Our target is a UspA domain-containing protein from Actinomycetota, a member of the universal stress protein family. The site is an exposed β-strand flanked by helices and loops.

Here is the target: MTFPTRILYATDGSPSAALARARTVDLVRHTDAEVHVVHVALVSPWTNPTPLSPGQRERLQLEARPVLDAGAGALEAEGVTVTGTYLRTGRATDEILRLRDEIDADLIVIGSRGQNAFVRVLLGNDAEGVVRHAPCAVLVVRNEGETR

And here is our starting design, a 72-residue minibinder: MKRPFVLVKNGAAQAYNKEQAKIFAKFLSKIFKEETGKKPKVKIVTPEEAEEALLGFKAGEDLDKFGEEIEN

Predicted complex (target, then binder):
Amino acid sequence: MTFPTRILYATDGSPSAALARARTVDLVRHTDAEVHVVHVALVSPWTNPTPLSPGQRERLQLEARPVLDAGAGALEAEGVTVTGTYLRTGRATDEILRLRDEIDADLIVIGSRGQNAFVRVLLGNDAEGVVRHAPCAVLVVRNEGETR
Amino acid sequence: MKRPFVLVKNGAAQAYNKEQAKIFAKFLSKIFKEETGKKPKVKIVTPEEAEEALLGFKAGEDLDKFGEEIEN
């Protein structure tokens, strides 16, 4: 199979990210695709208008690492070999797209909403940004019970 | 946007071209049937419909009016 061959799975530990992880397991069981996992520790320009210091960035990444490790560990528990894990800091859309370019992923798999999404949001701004701007295929996963 | 979407009630996939869209549609149909025991409605949305379909997916609307159903 010539597609997908390299999957970038993005997780923020949210319920929709867990559903996206389940779809990633399904994809790998039906293909030979590589799996790469990213977590983006969010930095908002609204609350952090200046760049983080190296120490602030390190602390943020240290606090965010369990989210990445849990996502990768859950894939490995299902028998999926994780080729790479990546902890990033910044805006989720930007960092996901940047990493996609770095590893040349041909499929991005993400949940429809983030961890802190407002209750009525069915597709978060980060996920929509990835769909609109990715130069590759994107699978956005949401809970069936979240439809109206 | 020129790329077709593959639409399933539980998610949306953007495919880079029509061939990928067909691959995704068959794949997702198989997976969701295996997990739920129900044949899902999987459709390929044309580029002309893509923006409205994305907005409908975002709003949680019924997407049955978009696209063409595939053969399983």
């Amino acid at each position: 199979m010539t597609f997908p061959t390299r999957i970038l799975y993005a997780t923020d530990g949210s319920p929709s990210a867990a559903l996206a992880r389940a779809r990633t397991v399904d994809l790998v069981r039906h293909t030979d695709a590589e799996v790469h996992v990213v977590h983006v520790a969010l930095v908002s320009p609204w609350t952090n208008p200046t760049p983080l210091s190296p120490g602030q960035r390190e602390r943020l990444q240290l606090e965010a690492r369990p989210v990445l490790d849990a996502g990768a560990g859950a894939l490995e528990a299902e028998g999926v070999t994780v080729t790479g894990t990546y902890l990033r800091t910044g805006r989720a859309t930007d960092e996901i797209l940047r990493l996609r370019d770095e590893i040349d992923a041909d499929l991005i798999v993400i949940g429809s909403r983030g961890q802190n999404a407002f209750v009525r949001v069915l597709l978060g701004n980060d996920a929509e940004g990835v769909v609109r701007h990715a130069p590759c295929a994107v699978l956005v996963v949401r809970n069936e019970g979240e439809t109206r | 946007m020129k790329r077709p979407f593959v639409l399933v009630k539980n998610g949306a996939a953007q495919a880079y071209n029509k061939e990928q869209a067909k691959i995704f549609a068959k794949f997702l149909s198989k997976i969701f049937k295996e997990e739920t025991g129900k044949k899902p409605k999987v459709k390929i949305v044309t580029p002309e419909e893509a923006e409205e379909a994305l907005l409908g997916f975002k709003a949680g609307e019924d997407l049955d009016k978009f696209g063409e159903e595939i053969e399983n």

Nothing here was measured: the structures and the binding effects are all computed. We compare each candidate with the working design, the best so far, and mutations always refer to the binder.

## Candidate 1: Q20I and F57N

Binder Q20, in the first helix, rests against target F3. Binder F57, in the second, touches target L123 and R142. Together, Q20I and F57N are predicted to make an inferior binder. No reliable pose emerges; losing the aromatic ring may contribute.

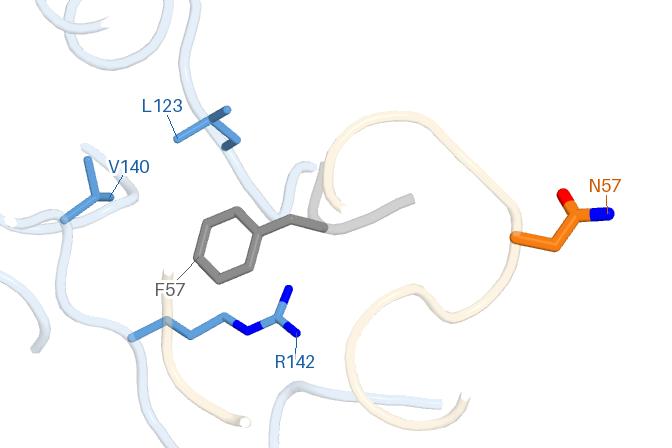
F57N is overlaid on the earlier pose, with the old side chain gray, the new one orange, and target L123, V140 and R142 blue. Dashes in these pictures mark polar contacts in a single prediction; a bond that most other predictions lack is treated as absent in the text.

## Candidate 2: A13S and E51M

In the binder's second strand, A13 touches target L139, while its helical E51 forms a salt bridge with target R132. In the A13S/E51M variant, the predicted hold is weaker. The pose is uncertain, but a hydroxyl beside leucine and a missing charge could each be costly.

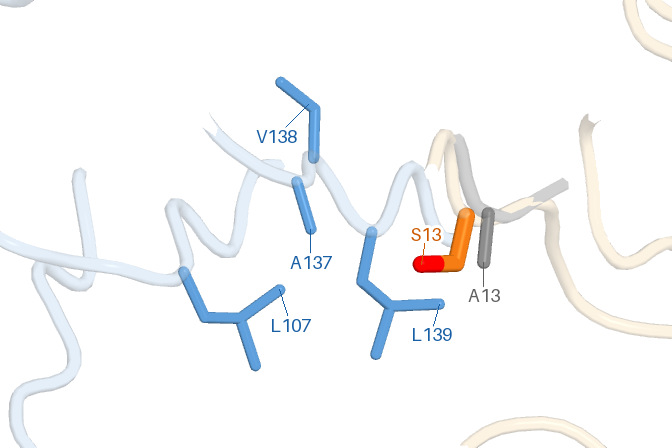
A13S appears with target L107, A137 and L139.

## Candidate 3: Q20F and E51Q

Q20F enlarges the neighbor of target F3, and E51Q neutralizes the partner of target R132. Following these mutations, predicted binding is reduced. We get no dependable pose, though a lost salt bridge would fit both results at position 51.

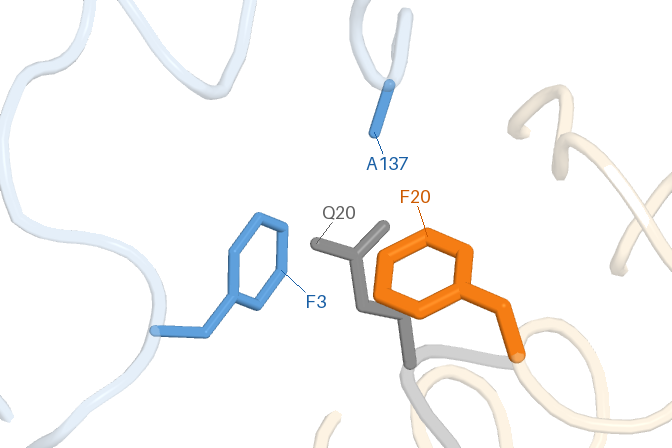
Q20F is shown with target F3 and A137.

## Candidate 4: Q14E and K58A

Q14E changes a strand residue that hydrogen-bonds to the backbone of target V131. K58A shortens a helical lysine that touches target L123 and pairs with target E128. The modelled interaction suffers. Placement is uncertain, but alanine cannot form that salt bridge, and glutamate's side chain cannot donate that hydrogen bond.

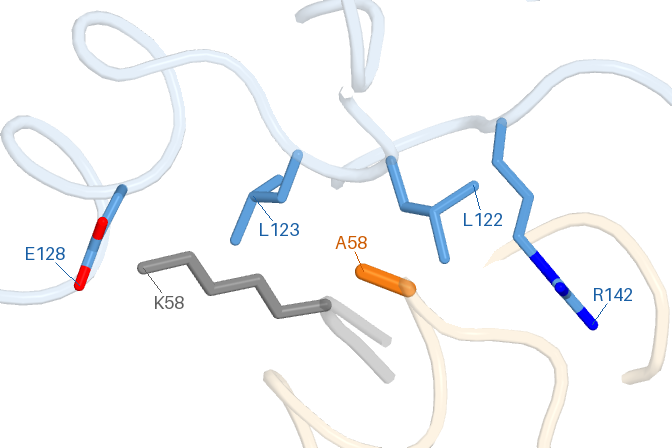
K58A appears with target L123 and E128.

## Candidate 5: Q14M and F24E

Q14M again alters the neighbor of target V131. F24E replaces a first-helix ring lying against target F3, L107 and A137. We expect a far inferior binder from this pair. No convincing pose is found; putting charge on that hydrophobic patch is a plausible cause.

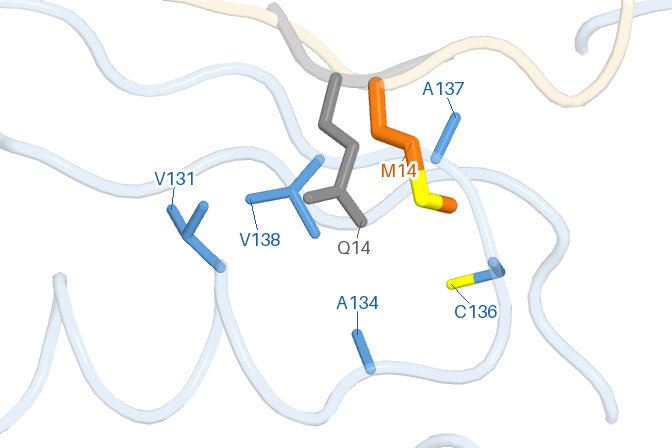
Q14M is overlaid on the earlier pose, with target V131 and V138.

## Candidate 6: A15E and I31Q

Binder loop residue A15 grazes target A137, and first-helix I31 leans on target D26. With A15E and I31Q, the computed hold is much weaker. Both add polarity, but without a trustworthy pose we cannot say why they fare so poorly. The start remains our working design.

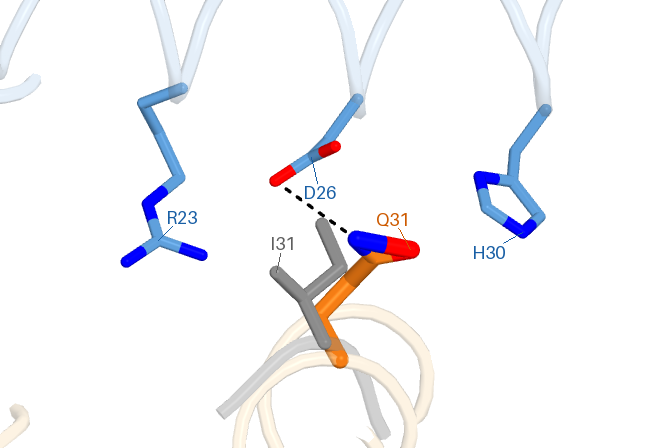
I31Q is drawn with target R23, D26 and H30.

## Candidate 7: G11V and A12G

Now look at the binder's second strand, where G11 only brushes target V140 through R142 and A12 makes a backbone hydrogen bond with target V140. Following G11V and A12G, predicted binding is enhanced, and we keep both.

The valine meets target L139 and V141, plausibly burying hydrophobic surface, while glycine preserves the backbone bond. Binder R3 and N10 gain hydrogen bonds to the target backbone, although target V131 loses its contact with binder F5 and its hydrogen bond from binder Q14.

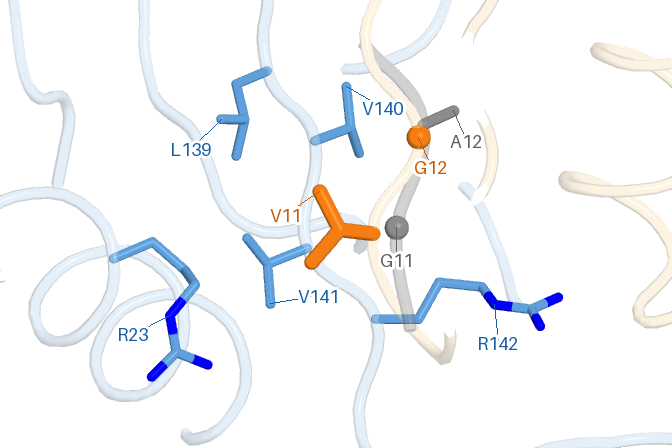
G11V and A12G appear with target L139, V140 and V141.

## Candidate 8: G56A and A59W

In the binder's second helix, G56 skims target R142, and A59 scarcely reaches target L122 and R148. With G56A and A59W, the modelled interaction benefits greatly, so both join the working design.

Tryptophan lies against target V121, while the new alanine has no lasting contact. Binder L54 gains target L123, and binder K58 gains target V121 and a backbone bond with target L122. The large ring may anchor this end while alanine steadies the helix; we cannot separate the two.

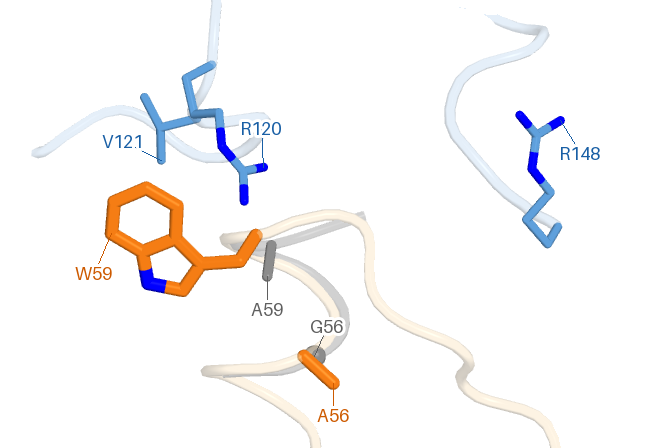
A59W and G56A are shown with target R120, V121 and R148.

## Candidate 9: R3E and Q14I

Binder loop residue R3 hydrogen-bonds to the backbone of target A134 and C136, and binder Q14 engages target V131 and V138. R3E with Q14I is predicted to make the binder far inferior. Glutamate makes no stable contact, while isoleucine keeps the packing and strand pairing but loses a side-chain hydrogen bond. The target backbone here probably favors donors.

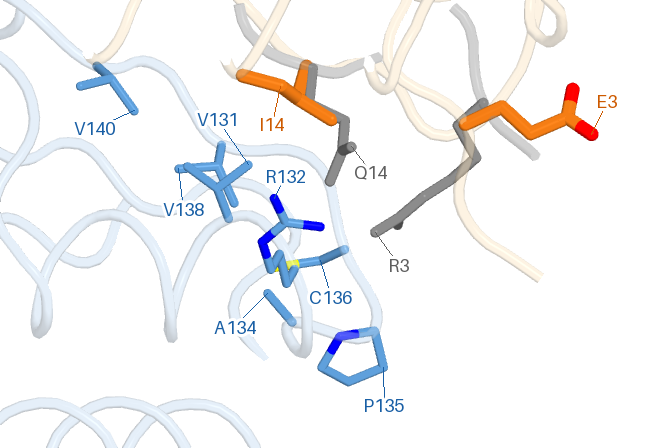
Q14I and R3E appear with target V131, A134, C136 and V138.

## Candidate 10: V11A and K30Y

V11A trims the valine on target L139 and V141, and K30Y changes a first-helix lysine on target H30. In this variant, the predicted hold is much weaker. Tyrosine keeps the histidine contact, but alanine hardly reaches the target strand, and binder N10 loses a hydrogen bond to target R142. Lost packing is the likelier explanation.

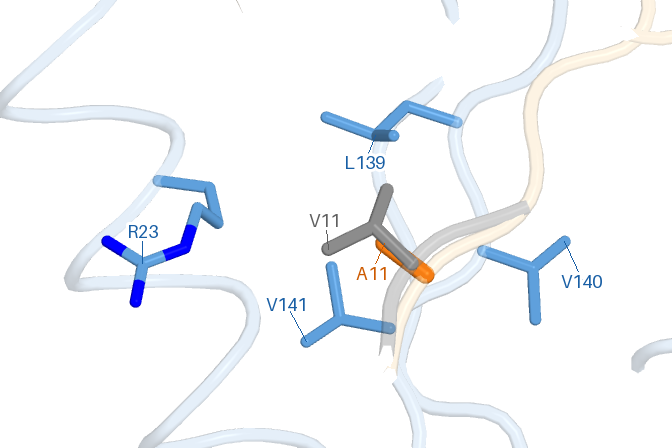
V11A is drawn with target L139 and V141.

## Candidate 11: Q20N and K58Q

Q20N shortens the neighbor of target F3. K58Q replaces the lysine that lies along target V121 through L123 and pairs with target E128. Following these mutations, computed binding is sharply reduced. The pose shifts: asparagine has no steady partner, and glutamine hydrogen-bonds to target S112 and N125. These bonds apparently cannot make up for the losses.

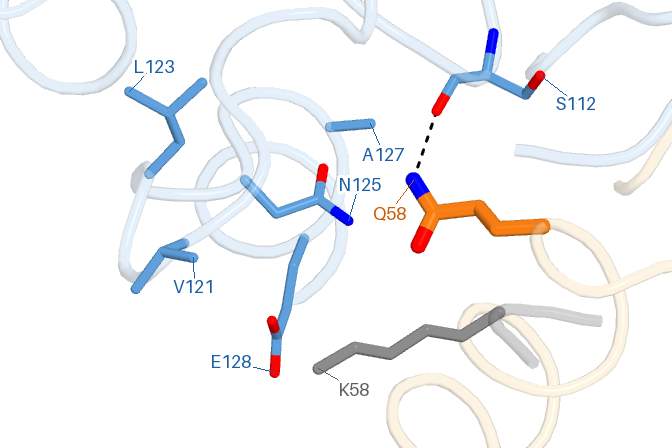
K58Q appears with target S112, N125 and E128.

## Candidate 12: Q20E and K58L

Take the same partners of target F3 and E128, now with Q20E and K58L. The predicted interaction is essentially unaffected, and we keep neither. Glutamate still touches target F3, leucine meets target S112 and E128, and binder L55 also reaches target E128. New packing may offset the salt bridge and the contacts that binder L54 loses.

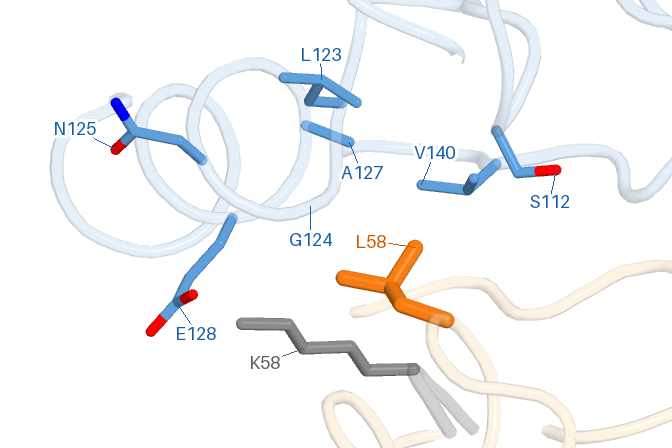
K58L is shown with target S112 and E128.

## Candidate 13: F24A and A56I

F24A removes the ring covering target F3, L107, A137 and L139, while A56I enlarges a residue with no regular partner. The pair is expected to leave the binder far inferior. Neither new side chain holds a contact, and binder A13 loses target L139. The hydrophobic patch is probably left underfilled.

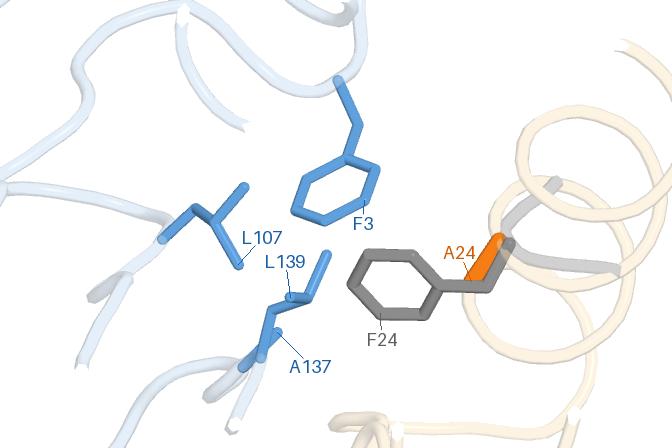
F24A appears with target F3, L107, A137 and L139.

## Candidate 14: F24L and K58L

F24L changes the ring on that same patch, and K58L again replaces the salt-bridge partner of target E128. In this variant, the predicted hold is stronger, and both mutations carry forward.

Binder L24 touches only target F3, and binder L58 meets target A127 and E128. Binder F32, E51 and L55 gain packing against target R23, R132 and E128, respectively. Perhaps the leucines let the helices settle differently. K58L earlier gave a tie with another partner, which points toward F24L without isolating it.

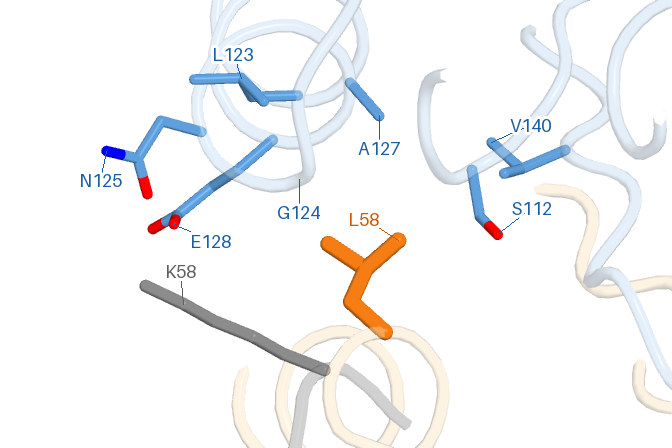
K58L is drawn with target A127 and E128.

## Candidate 15: A15F and Q20M

A15F enlarges the alanine grazing target A137, and Q20M changes the glutamine on target F3. Predictions put this binder on par with the working design, which stays. Methionine keeps the contact and phenylalanine finds no steady partner, so the added hydrophobic surface probably goes unused. Elsewhere, contacts are both gained and lost.

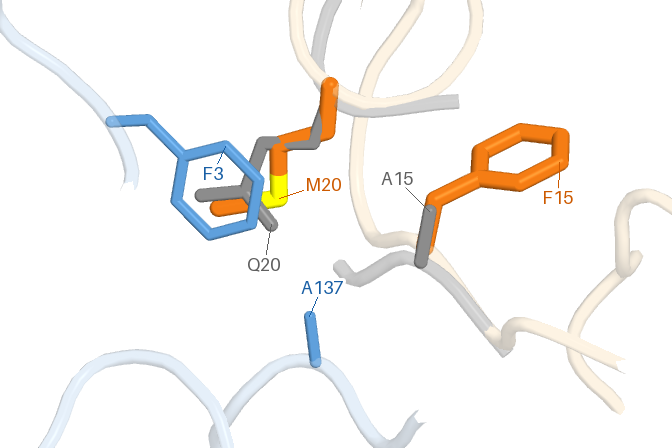
Q20M and A15F appear with target F3 and A137.

## Candidate 16: Q20E and L55K

Binder Q20 touches target F3, and second-helix L55 touches target E128. Following Q20E and L55K, predicted binding is about unaltered, and neither is kept. Both contacts persist, and lysine forms no salt bridge, which may explain the tie.

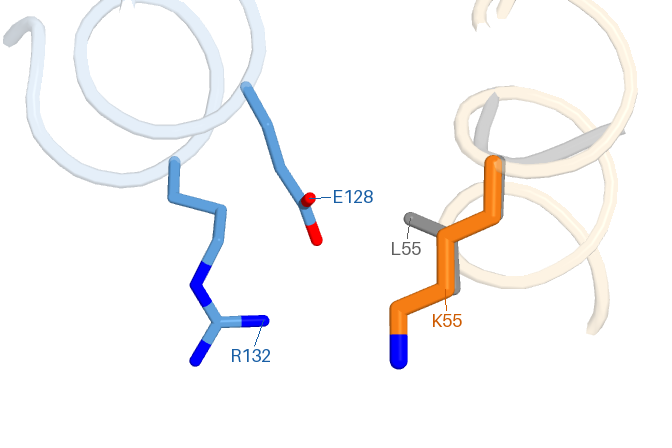
L55K is shown with target E128 and R132.

## Candidate 17: V11P and L55R

V11P replaces the strand valine against target R23, L139 and V141, and L55R replaces the leucine on target E128. The modelled interaction suffers badly. Proline retains the hydrophobic contacts, but binder N10 loses its backbone pairing with target R142, suggesting a distorted strand. Arginine pairs with target E128, yet sits near the like charge of target R132.

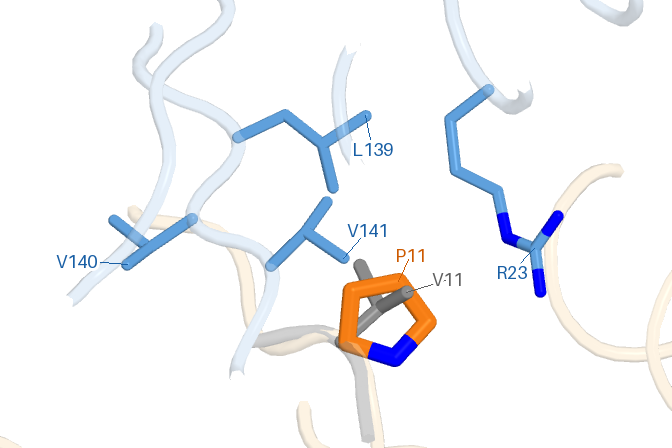
V11P appears with target R23, L139 and V141.

## What this target wants

Our best design is candidate 14, carrying G11V, A12G, F24L, G56A, K58L and A59W. It has a confidently modelled interface and is predicted to bind far better than the start.

Here is its sequence: MKRPFVLVKNVGAQAYNKEQAKILAKFLSKIFKEETGKKPKVKIVTPEEAEEALLAFLWGEDLDKFGEEIEN

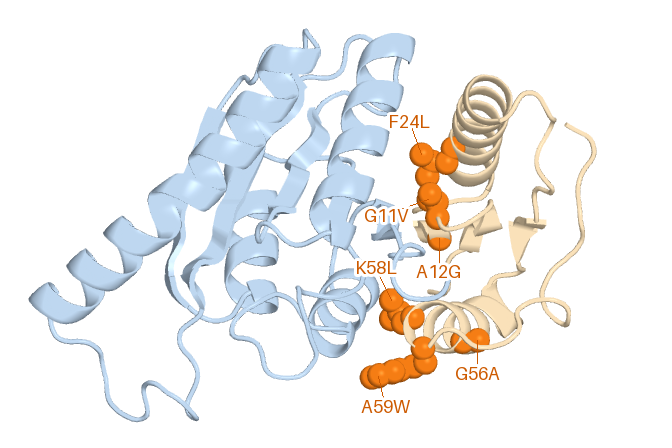
The final complex shows the target in pale blue, the binder in pale orange, and side chains changed from the start as orange spheres.

Because the mutations came in pairs, our lessons about single positions are inferences. The predictions favor a binder strand paired with target V138 through R142, with valine at binder position 11 and alanine at 13 against target L139. They also favor hydrogen-bond donors at binder positions 3 and 14.

In the binder's first helix, they favor a substantial hydrophobic residue at 24, with leucine on target F3 in the best design, while 20 tolerates glutamine, glutamate or methionine. In the second, they favor glutamate at 51 opposite target R132, phenylalanine at 57, leucine or lysine at 58, and tryptophan at 59 together with alanine at 56.

Finally, the predictions argue against alanine or proline at binder position 11, alanine or glutamate at 24, reversing the charge at 3, and removing the charge at 51.